Designing a minibinder against a HicB family antitoxin

The target is the HicB family antitoxin of a toxin-antitoxin system from Chloroflexota.

Target sequence: MTTTEETAPPRTEPHDPMDDPEIAARVAEYLELPYTISLVYDTSGGPPAWVVWVEELPGCISQGDTAEEATEMIREAMELWIGGHIEEGWEVPPPKDRFTEHSGKFQVRLPVGLHGRLAAVAEDEGVSLNQLVTAILAEGVGWRPAGERKRKRSRT

Starting binder sequence: SEEEDEELIKVIKRRVKVAKKRGFRFKNPKGVAKIVLKRAEEDAKGLPPKLKEFAEELKEKAKKEPTQSTVLELIAALDRFAHRLEQLQ

All structures and binding outcomes here are computed predictions, and none has been measured in an experiment.

In the starting binder, our first reference, V11 rests against target E88, and I75 against target G59 and I61. What does V11->I/I75->A do?

It gives a better predicted binder, which becomes the reference. I11 still meets E88, A75 only grazes the target, and binder I35 and V36 now reach target I61. The smaller side chain at 75 may let the second helix settle closer, though neither mutation is tested alone.

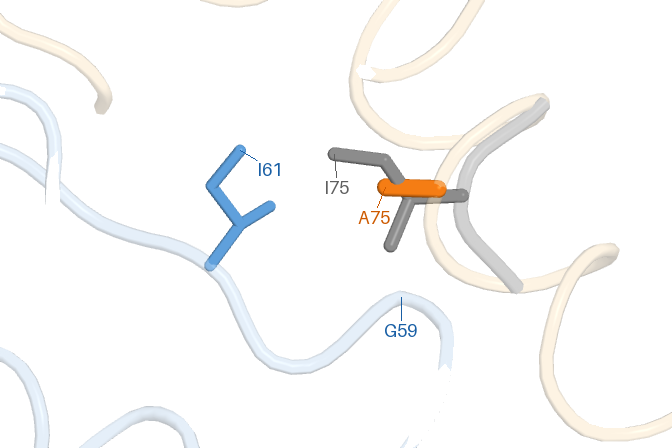
I75->A beside target G59 and I61, with the old side chain gray, the new one orange and target residues blue. These views use one predicted model apiece and draw its polar contacts as dashes; the text goes by what most predictions agree on, which may be fewer bonds.

Binder R22 forms salt bridges with target D16 and E79 and lies against L80. How does R22->K compare?

Predicted binding is about the same, and the reference stays. K22 keeps these interactions, suggesting that either positive side chain suits this acidic patch.

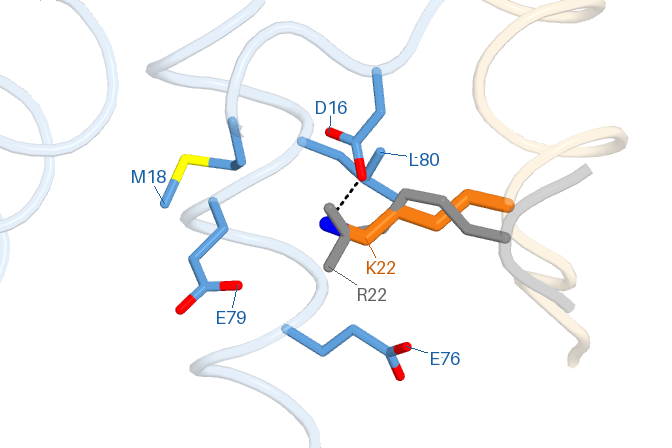
R22->K with target D16, E79 and L80.

Binder F26 sits on target I61 and S62, while K34 brushes target D42 and S44. What follows from F26->I/K34->D?

This design is a far poorer predicted binder. I26 only skims target Q63, and D34 hydrogen-bonds to S44 but brings a negative charge near D42. Lost aromatic packing, charge repulsion or both could be responsible.

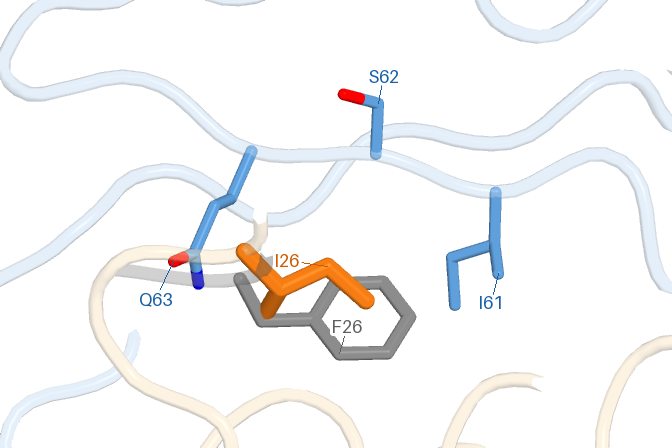
F26->I with target I61, S62 and Q63.

Binder A75 lightly contacts target P58, G59 and I61. Binder D79 shares a backbone hydrogen bond with P58 and leans on target W81 and H85. How does A75->F/D79->T fare?

The result is a much poorer predicted binder. F75 reaches I61 and T79 keeps only W81, while binder F26 loses I61 and binder K27 loses its backbone bond to target Q63. The new ring may displace the binder's loop, but its effect cannot be separated from threonine's.

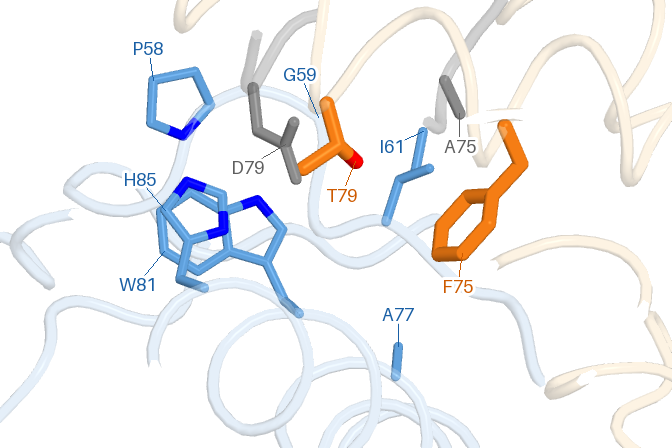
A75->F/D79->T with target P58, I61, W81 and H85.

In the binder's loop, F24 covers target E76, A77 and L80. What happens with F24->K?

The prediction hardly moves, so the reference keeps F24. K24 gives up that packing and hydrogen-bonds to the backbone of target I61, which may offset the loss.

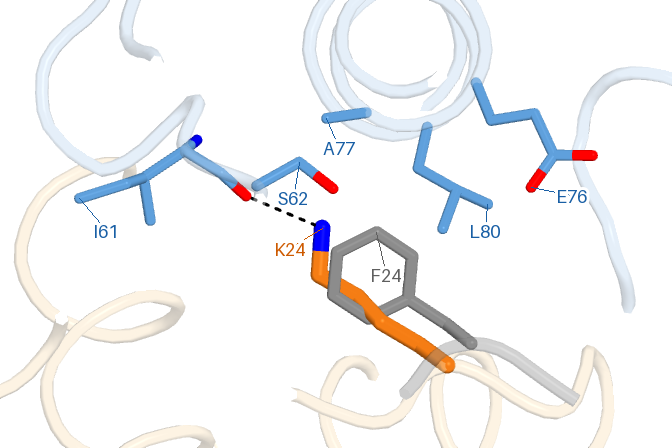
F24->K with target I61, E76, A77 and L80.

And if F24->L puts leucine in place of the same ring on target E76, A77 and L80?

That makes a poorer predicted binder. L24 finds no lasting contact with the target, so it seems to supply neither phenylalanine's packing nor lysine's compensating bond.

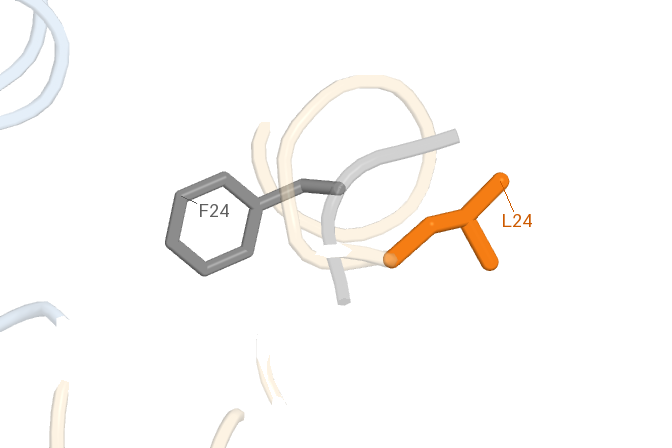
F24->L, with the old binder laid onto the new pose and no target residue near enough to draw.

Binder R15 hydrogen-bonds to the backbone of target W81 and touches G84, while binder G31 sits at the edge of target D42, S44, V51 and Q63. What comes of R15->Y/G31->L?

The pair yields a poorer predicted binder. Y15 lies on target L80 without the backbone bond, and L31 presses against target D42, G45 and A49. Leucine may crowd this partly polar spot, although tyrosine could also contribute.

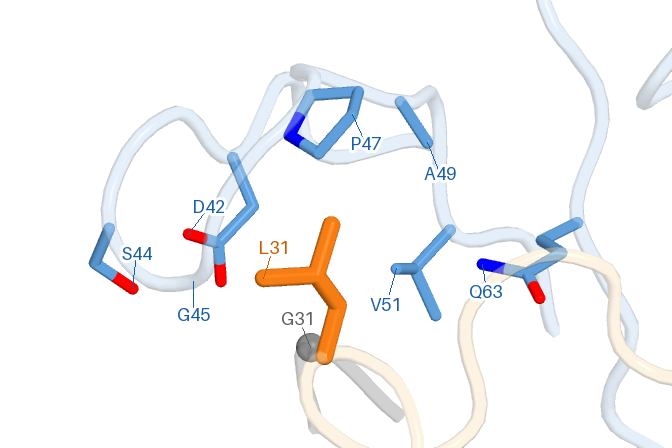
G31->L with target D42, G45, A49 and Q63.

Binder N28 bonds through its backbone to target Q63, and F24 rests on target E76, A77 and L80. What is the effect of F24->R/N28->L?

It is a far poorer predicted binder. The complex cannot be placed reliably, so there are no new contacts to interpret. Changing both residues may disturb the loop, but the cause remains open.

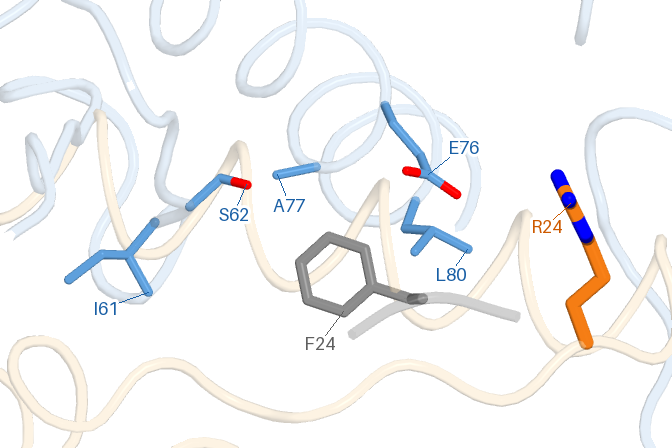
F24->R laid onto the earlier design's pose, with target E76, A77 and L80.

On the binder's last helix, L78 contacts target P58 and G59, and H83 contacts target W90. Where does L78->F/H83->V stand?

It falls behind the reference as a poorer predicted binder. F78 keeps leucine's partners, whereas V83 has no stable contact. Losing the packing on W90 is a plausible cost, though the bulkier F78 may matter too.

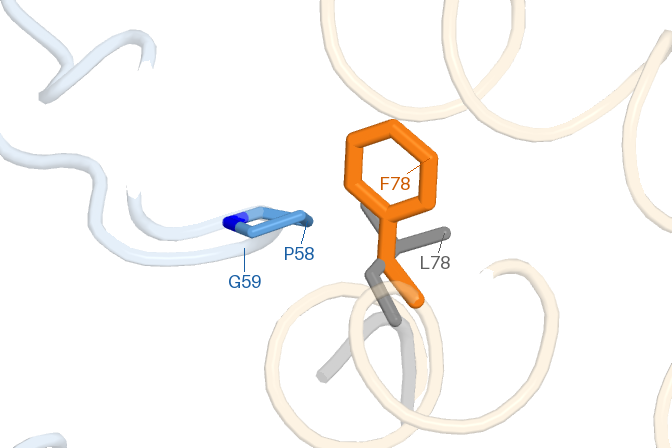
L78->F with target P58 and G59.

What if R15->N shortens the binder side chain that reaches target G84 and the backbone of W81?

The design is a comparable predicted binder, and the reference is unchanged. N15 makes no persistent contact, which suggests that arginine's interactions add little in this setting.

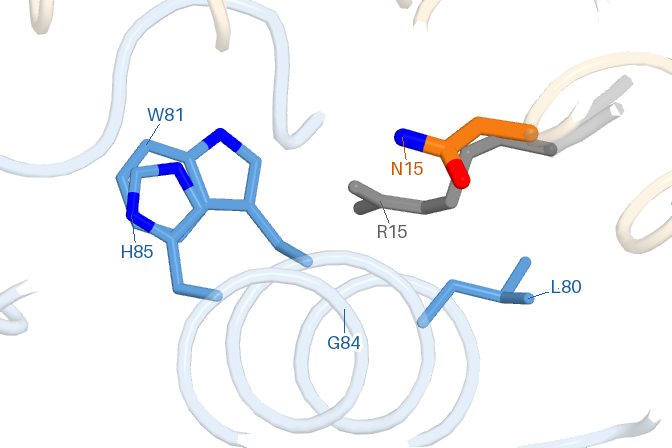
R15->N with target W81, G84 and H85.

Binder K30 touches target G45, and L78 lies on target P58 and G59. How does K30->R/L78->F turn out?

A poorer predicted binder results. Both new residues keep the old partners, but binder D79 loses its backbone bond to P58. Both designs containing F78 fare worse, which casts suspicion on the ring without isolating it.

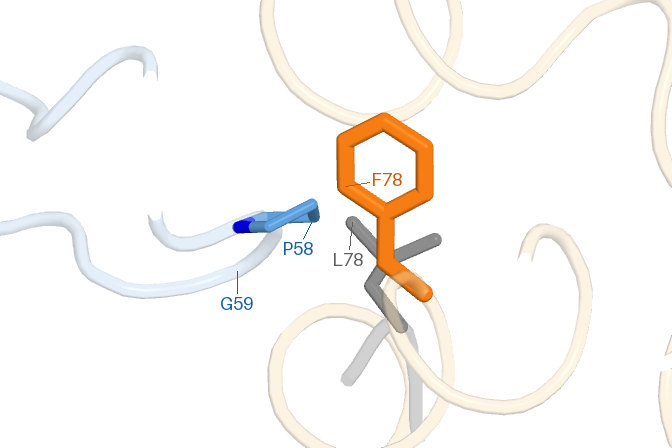
L78->F beside target P58 and G59.

Binder R22 pairs with target D16 and E79 and contacts L80. What does R22->M change?

This single mutation makes a far poorer predicted binder. M22 still touches D16, but the salt bridges and the L80 contact are gone. Since lysine is tolerated, positive charge is probably what this position needs.

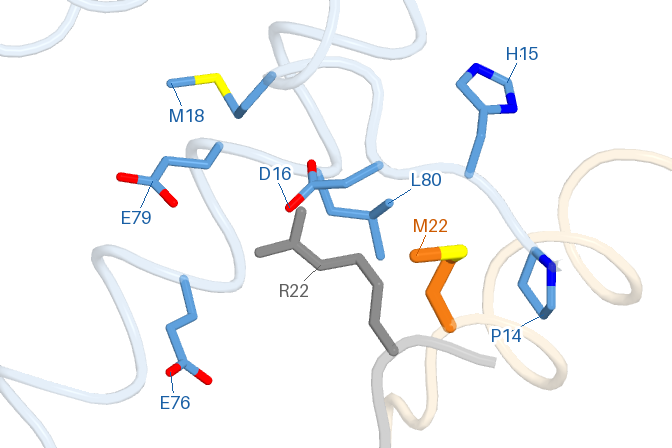
R22->M with target D16, E79 and L80.

Binder R80 hydrogen-bonds to target H85 and lies against W90. How does R80->V compare?

It is a far better predicted binder and becomes the reference. V80 keeps the W90 contact without the bond to H85. Elsewhere, binder R15 bonds to the backbone of target G84, and binder K34 engages target D42 and S44. A compact nonpolar side chain may suit the tryptophan ring better than a long, flexible, charged one.

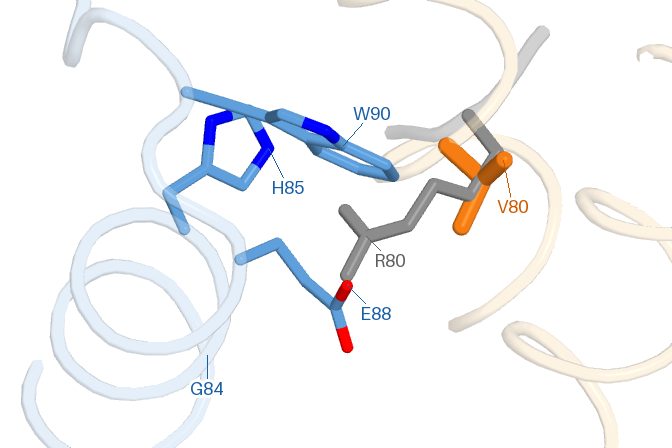
R80->V with target H85, E88 and W90.

Binder D79 now touches target W81, hydrogen-bonds to H85 and shares a backbone bond with P58. What follows from D79->G?

The outcome is a better predicted binder, carried forward as the reference. G79 retains only the backbone bond to P58, while binder R15 gains a hydrogen bond to H85. Removing aspartate may spare the cost of partly burying a charge beside W81. Threonine also removes that charge, but it is bulkier and its design includes A75->F.

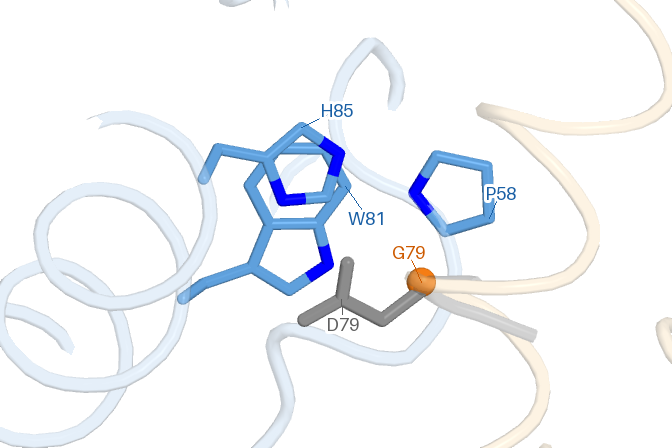
D79->G with target P58, W81 and H85.

Binder N28 hydrogen-bonds to the backbones of target G45 and P47, and its own backbone bonds to target Q63. What happens with N28->S?

Predicted binding stays about level, and the reference keeps N28. S28 preserves the bonds to G45 and Q63, so the one to P47 appears dispensable.

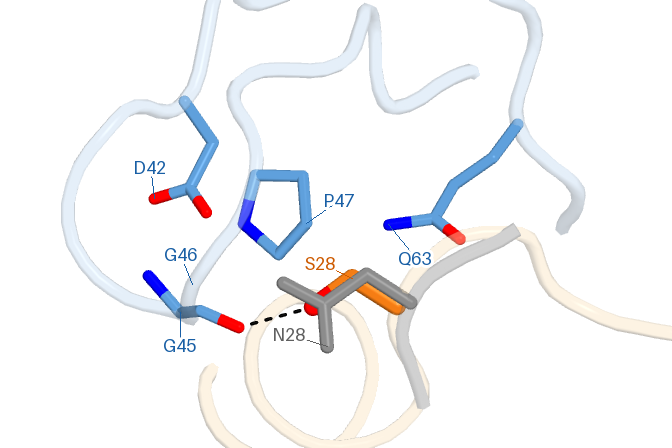
N28->S with target G45, P47 and Q63.

Binder R39 rests against target P58. What does R39->Q do?

It gives a similar predicted binder and is not carried forward. Q39 instead hydrogen-bonds to the backbone of target G59, perhaps an even trade.

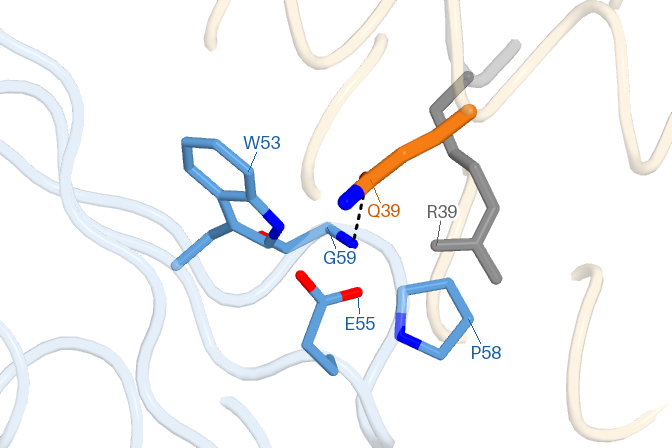
R39->Q with target W53, P58 and G59.

The best design overall carries V11->I/I75->A/D79->G/R80->V and is a far better predicted binder than the start.

Final binder sequence: SEEEDEELIKIIKRRVKVAKKRGFRFKNPKGVAKIVLKRAEEDAKGLPPKLKEFAEELKEKAKKEPTQSTVLELAAALGVFAHRLEQLQ

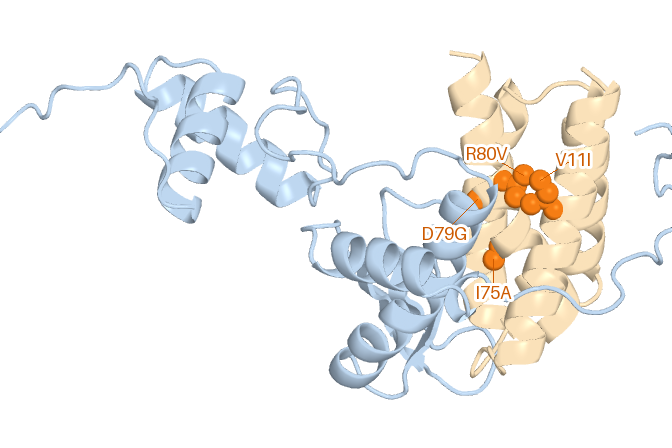
The final complex, with the target pale blue, the binder pale orange and side chains that differ from the start as orange spheres.

Against this target, the predictions favor a positive side chain at binder position 22, facing target D16 and E79. They favor a binder loop with F26 on target I61 and S62, and backbone bonds from positions 27 and 28 to target Q63. Phenylalanine or lysine serves at 24, and asparagine or serine at 28.

On the binder's last helix, they favor valine at 80 against target W90 and glycine at 79 beside target P58. The best design also has A75, L78 and H83 there and I11 on the first helix, though these positions are only varied in pairs. Binder positions 15 and 39 tolerate asparagine and glutamine, respectively.

The predictions argue against removing the charge at 22 or placing leucine at 24. With less certainty, because the mutations come paired, they also disfavor aromatic rings at 15, 75 or 78, leucine at 28 or 31, loss of the rings at 26 or 83, and an acidic residue at 34 near target D42.